# Side-chain preferences of an antibody Fv against the ATP synthase epsilon chain

The target is the ATP synthase epsilon chain: MSLTLRVLAPDKSVFDDTVEEVILPSTTGLLGILPGHISMVTAIDIGVLKLRSSNGNWDSIALMGGFAEVESDDVTVLVNAAELGKSIDKATAEKEFEQAKAALNKLEDQAGNSADKLKAKESLNKARARSQAVGE

The starting Fv, with its heavy and light chains each numbered sequentially, is: VH: EVQLVQSGAEVKKPGESLKISCKGSGYNFAWATLAWVRQMPGKGLEWMGMILLDLDATRYSPSFQGQVTISADKSITTAYLQWSSLKASDTAMYYCARYKLLGLTRLAYWGQGTLVTVSS VL: DIVMTQTPLSSPVTLGQPASISCRSSQSLVAKMGTTYLSWLQQRPGQPPRLLIYKASKRDSGVPDRFSGSGAGTDFTLKISRVEAEDVGVYYCMQNFDLTQTFGGGTKVEIK

The two are predicted to dock like this:
Amino acid sequence: MSLTLRVLAPDKSVFDDTVEEVILPSTTGLLGILPGHISMVTAIDIGVLKLRSSNGNWDSIALMGGFAEVESDDVTVLVNAAELGKSIDKATAEKEFEQAKAALNKLEDQAGNSADKLKAKESLNKARARSQAVGE
Amino acid sequence: EVQLVQSGAEVKKPGESLKISCKGSGYNFAWATLAWVRQMPGKGLEWMGMILLDLDATRYSPSFQGQVTISADKSITTAYLQWSSLKASDTAMYYCARYKLLGLTRLAYWGQGTLVTVSS
Amino acid sequence: DIVMTQTPLSSPVTLGQPASISCRSSQSLVAKMGTTYLSWLQQRPGQPPRLLIYKASKRDSGVPDRFSGSGAGTDFTLKISRVEAEDVGVYYCMQNFDLTQTFGGGTKVEIK
């Protein structure tokens, strides 16, 4: 009737409770997990995990990439970093997202440093995920 | 079949450095999370820390933070536990162990252990 | 760190009789409405540890059903319904609730 969701980063446990539904930002697309789901392991993009609690409310968690496992109604998400959307300051997230967009645009106009471009793209994806997790 | 094969017993003097190894096979090493566990002579088990290879991240027990280094070389599917300066109190059996899945709740695969003896 | 306390320190048992081992944690190992993060391991003399029970009550693959785990919150029990000669060894509880995991001090089961 419910799932157990554990969201772990190397430095802390970000979420550990029962939920009714999880939507994972899998590298192959959004993946909806309900009780009774088959066992699997999937890679997780930088993106937003959505969860539905027993009271019917949806919450969001920003994920900085990693892996998820589903087994016997247990969902474990092991990622480089994660933040509850509710704990993210909206104004800061929006500002950081706009700054990351500007930084990447500047590098795309220039020949050359693929390491700097890759880092800027990653920073943009992370900032986008944080902004999306804050939501409306 | 998952196997963890540890390097052989070591006899060292205080102040020497040491790096012991744990070679894994039978599963994708790059996704593994491996723990190191100390057992001092006649004593119980102590969780020292872990390496999350899928994230290239480490976590140490506070008792071992700054005392050892946990690392890995994915190209040879090997994890390491390392001391820069051994003490006599480091005399112990050291196990590497692997969590079966990502959940960190099933520490199901164990190496044979590496006995480290530090004495003058 | 979460402190794990085991009792008894030693449990001499007659072959074929039950054994019961207790473990107490310094804080709850239960997610709010969910999973209990407690494991039991066996270490036979001269051997590495072996996982017996995970998530308080689930037997690992190949573990005989004479081993059972129970408990919630902070108090946990491992039971061996009929002790066999190969059950001699030291048993450890382990919490998997925190990222920094910890073992209990161990309980020695021996045949008297």

All structures and binding effects described here are computed predictions, and none is an experimental measurement.

## Light CDR-L1 and the heavy CDR-H2 patch

The first trial makes the edit light Met33Ser in CDR-L1, and the variant far outperforms the starting design in silico. Methionine rests against target Thr18 and forms a backbone hydrogen bond to target Asp17, whereas serine lies against Asp17 and hydrogen-bonds to target Asp16. A small hydroxyl group plausibly suits this acidic strand better than a long nonpolar chain. The gain comes even though light Thr35 loses its hydrogen bond to target Thr4 and light Leu99 loses contact with target Leu8. This variant becomes the incumbent, the design on which further edits are made and against which they are compared.

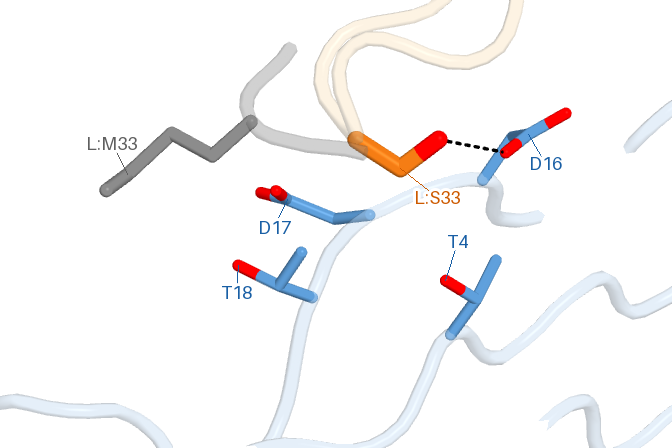
Light Met33Ser with target Thr4, Asp16, Asp17 and Thr18, showing the old side chain in gray, the new one in orange and target residues in blue. Only one of the repeated predictions is pictured each time, with dashes for its possible hydrogen bonds; the text goes by what most predictions agree on, which may be fewer bonds.

Heavy Leu52Phe, in CDR-H2, is level with the incumbent by the score. The ring keeps leucine's contact with target Leu78 and also reaches target Pro10, while light Ser33 comes against target Thr4. The added contact brings no evident benefit, and leucine stays.

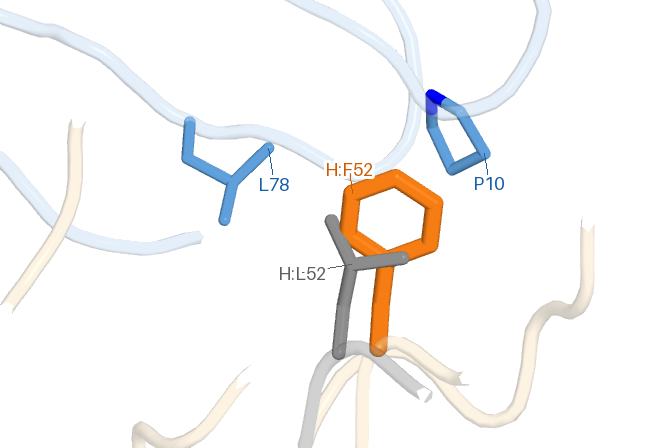
Heavy Leu52Phe beside target Pro10 and Leu78.

With light Tyr37Phe in CDR-L1, the Fv is predicted to bind more weakly. Tyrosine lies against target Arg6 and Asp16 and hydrogen-bonds to the aspartate; phenylalanine retains only the contact with Arg6. Because the residues differ by just a hydroxyl group, the lost polar link to Asp16 is the likely cause. Tyrosine is kept.

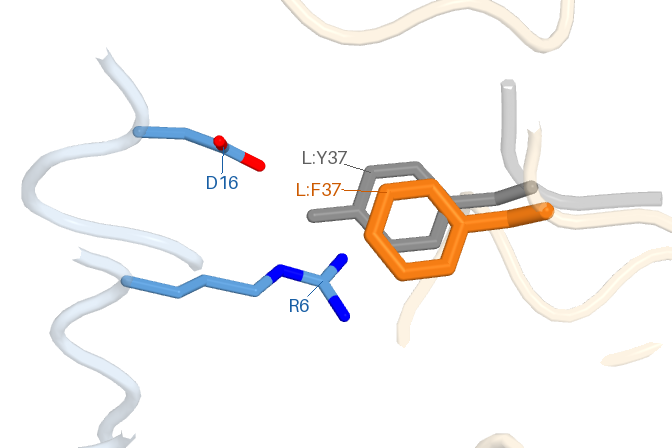
Light Tyr37Phe with target Arg6 and Asp16.

The next trial, heavy Asp54Ala in CDR-H2, is superior by the score and supplies the new incumbent. Both residues touch target Phe67, so the contacts alone do not explain the gain. One reasonable inference is that a carboxylate gives up favorable hydration when it sits against an aromatic ring, a cost that a methyl group avoids.

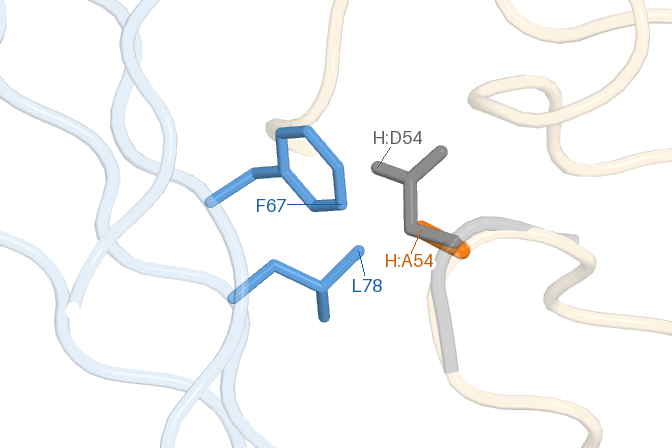
Heavy Asp54Ala near target Phe67 and Leu78.

## The tip of heavy CDR-H3

Heavy Leu102Trp underperforms the incumbent in silico and is set aside. In the incumbent, leucine lies along target Phe67, Ala68 and Glu69 and also meets target Thr76. Tryptophan preserves the contact and backbone hydrogen bond with Glu69, but exchanges the other partners for target Val41. The broad, rigid indole appears unable to follow the strand surface as leucine does.

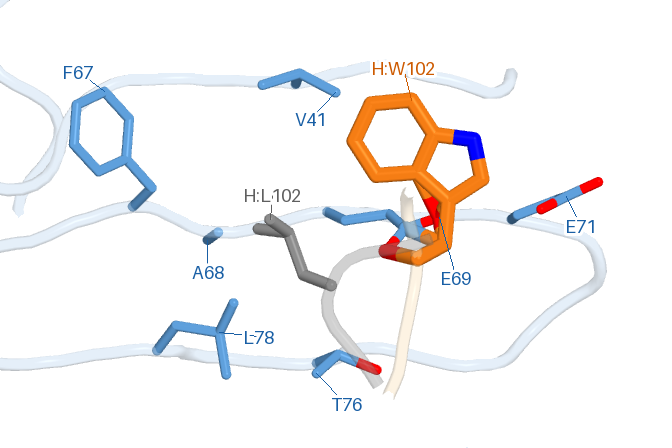
Heavy Leu102Trp among target Val41, Phe67, Ala68, Glu69 and Thr76.

At the adjacent position, heavy Gly103Phe is far inferior by the score. Glycine makes a backbone hydrogen bond to target Arg6, which disappears as phenylalanine settles against target Thr76. A large ring at a site that had no side chain probably crowds the interface or distorts the loop. The incumbent retains glycine.

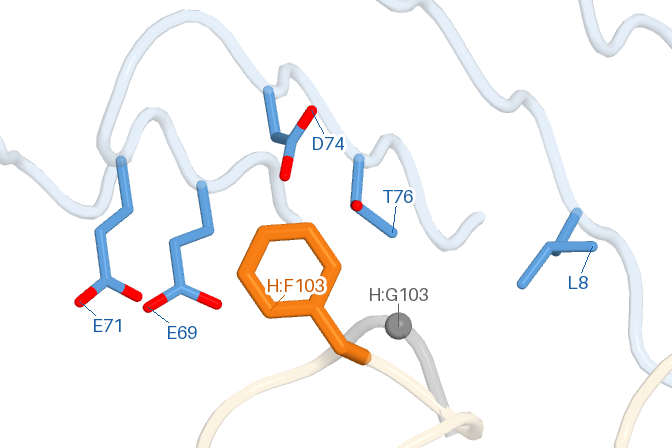
Heavy Gly103Phe with target Leu8, Glu69, Glu71, Asp74 and Thr76.

## Heavy CDR-H2 against target Pro10 and Leu78

Heavy Leu52Phe is tried again, now alongside heavy Ala54, and predicted binding is essentially unchanged. As before, phenylalanine adds target Pro10 to the existing contact with target Leu78. The site seems to accept either hydrophobic residue, whichever of aspartate or alanine occupies heavy position 54. The edit is not carried forward.

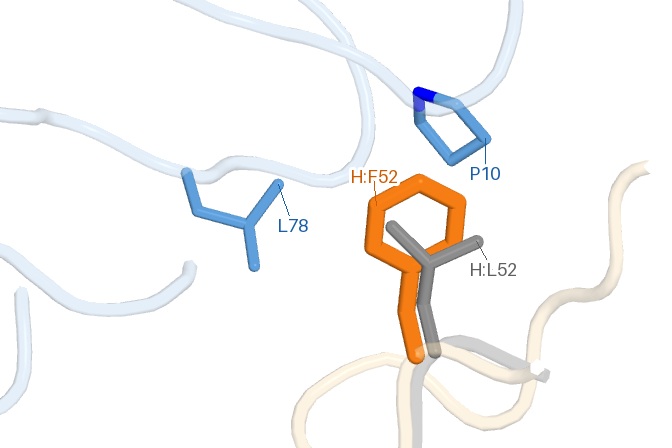
Heavy Leu52Phe with target Pro10 and Leu78.

Heavy Leu55Ile performs about as well as the incumbent in silico. Both isomers contact target Pro10, Leu78, Val79 and Asn80, and isoleucine adds a backbone hydrogen bond to Asn80. Covering this largely nonpolar patch may matter more than where the side chain branches, and the extra bond yields no clear advantage. Leucine remains.

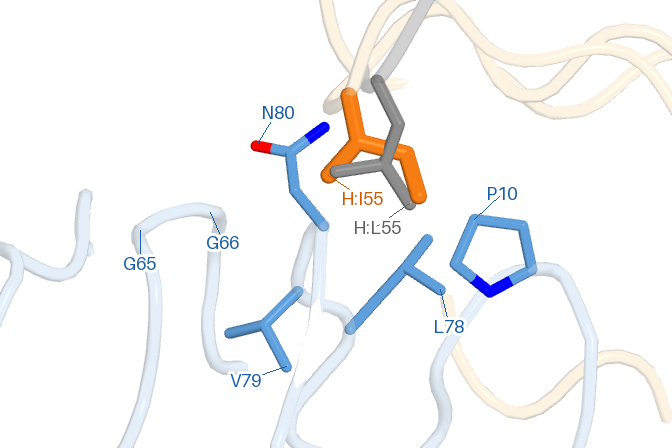
Heavy Leu55Ile among target Pro10, Gly65, Gly66, Leu78, Val79 and Asn80.

## Heavy CDR-H3 against target Arg6 and Leu8

The heavy Leu104Tyr variant is predicted to bind more weakly than the incumbent and is dropped. Tyrosine touches target Leu8 just as leucine does, but other interactions suffer. Heavy Arg59 loses its hydrogen bonds to the backbone of target Pro10 and Asp11, and heavy Gly103 loses its backbone bond to target Arg6. These losses suggest that making room for the longer ring shifts neighboring parts of the interface.

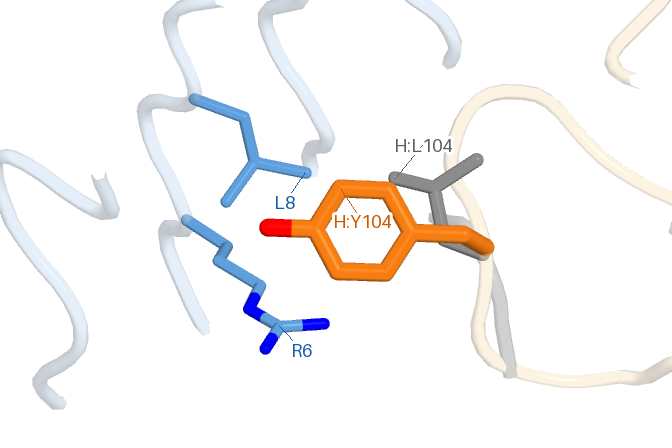
Heavy Leu104Tyr beside target Arg6 and Leu8.

Heavy Gly103Ser makes no appreciable difference by the score. Serine maintains the backbone hydrogen bond to target Arg6 and reaches target Thr76, while light Ser33 gains contact with target Thr4. Set beside the phenylalanine result, this implies that the position has room for a small side chain but not a large one. The incumbent is unchanged.

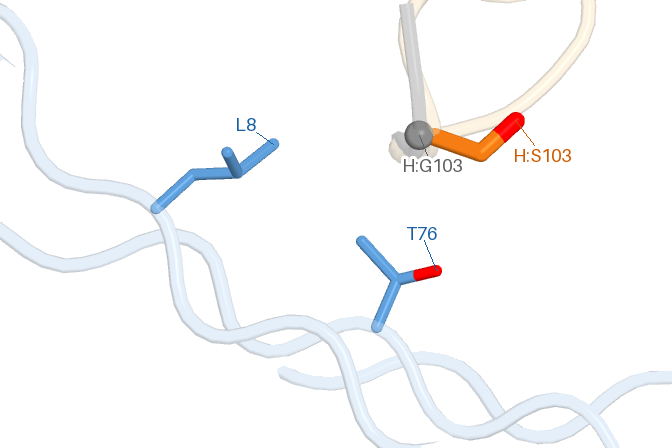
Heavy Gly103Ser with target Leu8 and Thr76.

## The heavy chain around target Phe67

In CDR-H1, heavy Trp31Leu outperforms the incumbent in silico and is carried forward. Tryptophan contacts target Val41 and Phe67, whereas leucine contacts Phe67 alone, so the improvement cannot be read from added contact. Leucine may simply fit more easily beside the phenyl ring. The incumbent now combines light Ser33, heavy Ala54 and heavy Leu31.

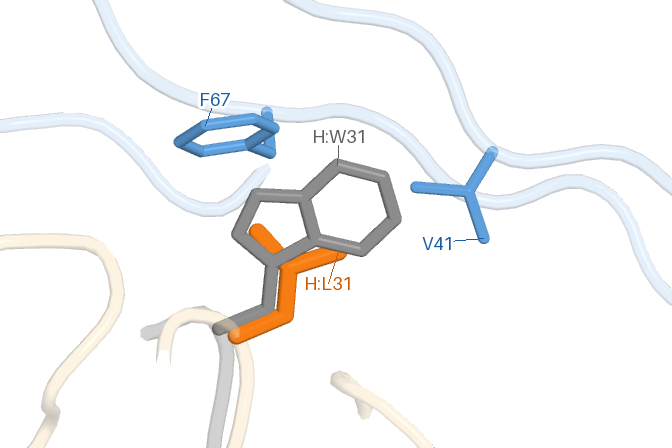
Heavy Trp31Leu beside target Val41 and Phe67.

Against this incumbent, heavy Leu102Lys in CDR-H3 is inferior by the score. Lysine keeps the contact and backbone hydrogen bond with target Glu69, but forms no salt bridge despite its complementary charge. It gives up target Phe67 and Ala68, and heavy Leu101 loses contact with target Glu71. Tryptophan at position 102 also forfeits Phe67 and Ala68, which points to that nonpolar surface as the reason leucine is preferred. The edit is discarded.

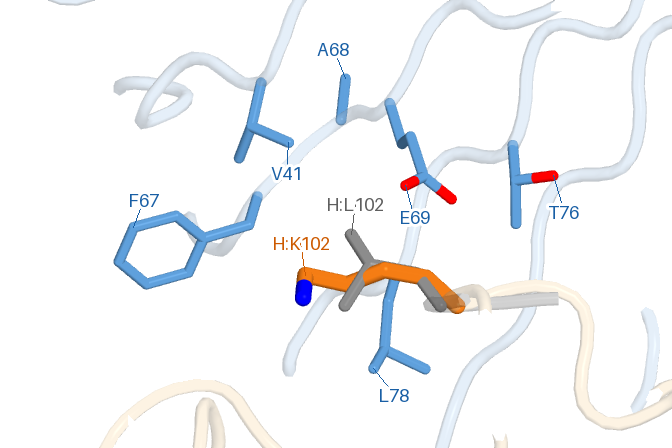
Heavy Leu102Lys among target Val41, Phe67, Ala68, Glu69, Thr76 and Leu78.

## Heavy CDR-H3 near target Leu8 and Thr76

Repeated in the presence of heavy Leu31, heavy Gly103Ser matches the incumbent in silico. This time the backbone hydrogen bond to target Arg6 is absent, and serine only grazes target Glu69 and Thr76. Since the bond can go without an evident penalty, its loss is unlikely to account for the large setback with phenylalanine, and bulk is the better explanation. Glycine is retained.

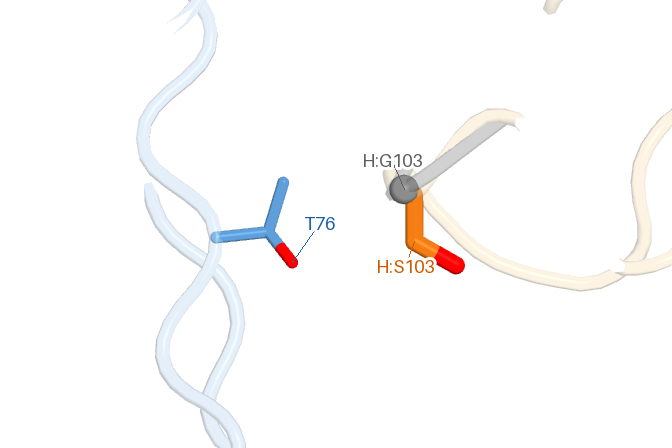
Heavy Gly103Ser near target Thr76.

Heavy Leu104Val leaves predicted binding about where it was. Leucine sits against target Leu8, while the shorter valine makes only marginal contact with target Arg6 and Leu8, and heavy Leu102 picks up target Leu78. Taken with the tyrosine trial, the result suggests that this position tolerates a modest reduction in size more readily than an aromatic enlargement. The incumbent keeps leucine.

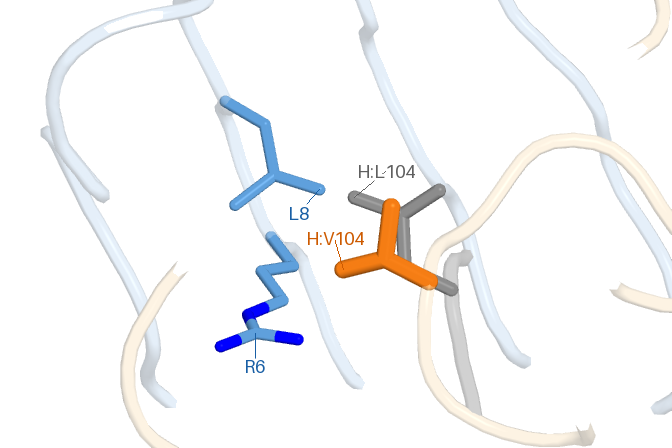
Heavy Leu104Val with target Arg6 and Leu8.

## Light CDR-L1 at target Asp17 and heavy CDR-H2 at target Phe67

Light Lys32Ala, in CDR-L1, is comparable to the incumbent by the score. Lysine lies against target Asp17 without a modelled salt bridge, and alanine preserves the contact. The positive charge therefore seems to contribute little, even beside an acidic residue. The edit is not adopted.

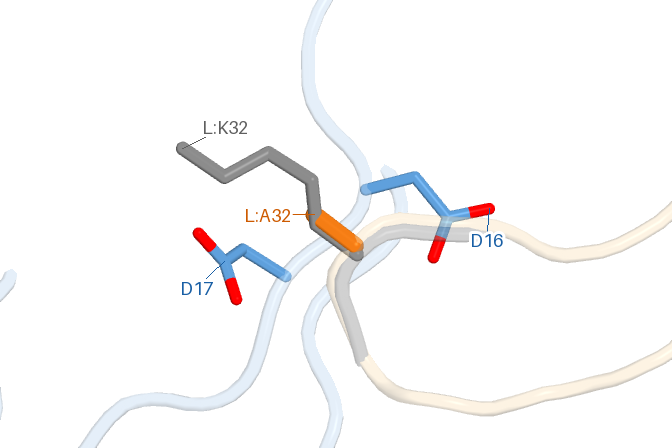
Light Lys32Ala beside target Asp16 and Asp17.

Heavy Ala54Asp restores the starting residue in CDR-H2, and the variant is predicted to bind more weakly. Contact with target Phe67 persists, while heavy Leu101 loses its contact with target Glu71. Alanine is thus favored with either tryptophan or leucine at heavy position 31, consistent with a cost for placing a carboxylate against Phe67. Alanine stays.

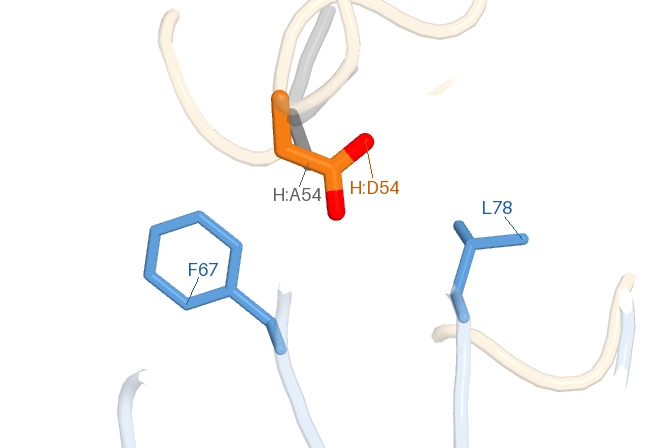
Heavy Ala54Asp near target Phe67 and Leu78.

## The interface as a whole

The best design of the series carries light Met33Ser, heavy Asp54Ala and heavy Trp31Leu. It far outperforms the starting design in silico, and its interface is predicted with confidence.

Its sequence is: VH: EVQLVQSGAEVKKPGESLKISCKGSGYNFALATLAWVRQMPGKGLEWMGMILLALDATRYSPSFQGQVTISADKSITTAYLQWSSLKASDTAMYYCARYKLLGLTRLAYWGQGTLVTVSS VL: DIVMTQTPLSSPVTLGQPASISCRSSQSLVAKSGTTYLSWLQQRPGQPPRLLIYKASKRDSGVPDRFSGSGAGTDFTLKISRVEAEDVGVYYCMQNFDLTQTFGGGTKVEIK

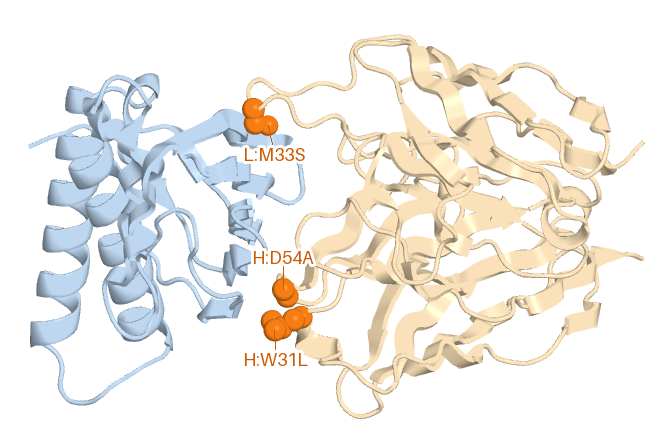
The whole final complex, with the target in pale blue, the binder in pale orange and side chains that differ from the start as orange spheres.

On the light chain, the predictions favor hydrogen-bond donors facing target Asp16: a small serine at position 33 and a tyrosine at position 37, whose ring also meets target Arg6. The charge of light Lys32 appears dispensable. The modelled salt bridge from light Lys55 to target Asp74 is present in both the starting and final designs, although no trial tests it.

On the heavy chain, the predictions favor small or medium aliphatic residues around target Phe67, namely leucine at positions 31 and 102 and alanine at 54. The patch around target Pro10 and Leu78 is more permissive, accepting leucine or phenylalanine at heavy 52 and leucine or isoleucine at heavy 55. In CDR-H3, position 103 is best kept to glycine or serine, and position 104 to leucine or valine.

The predictions argue against large aromatic residues at heavy 102 to 104, above all at 103, and against tryptophan at heavy 31, aspartate at heavy 54 and lysine at heavy 102. They likewise disfavor methionine at light 33 and phenylalanine at light 37, neither of which offers a hydroxyl group to target Asp16.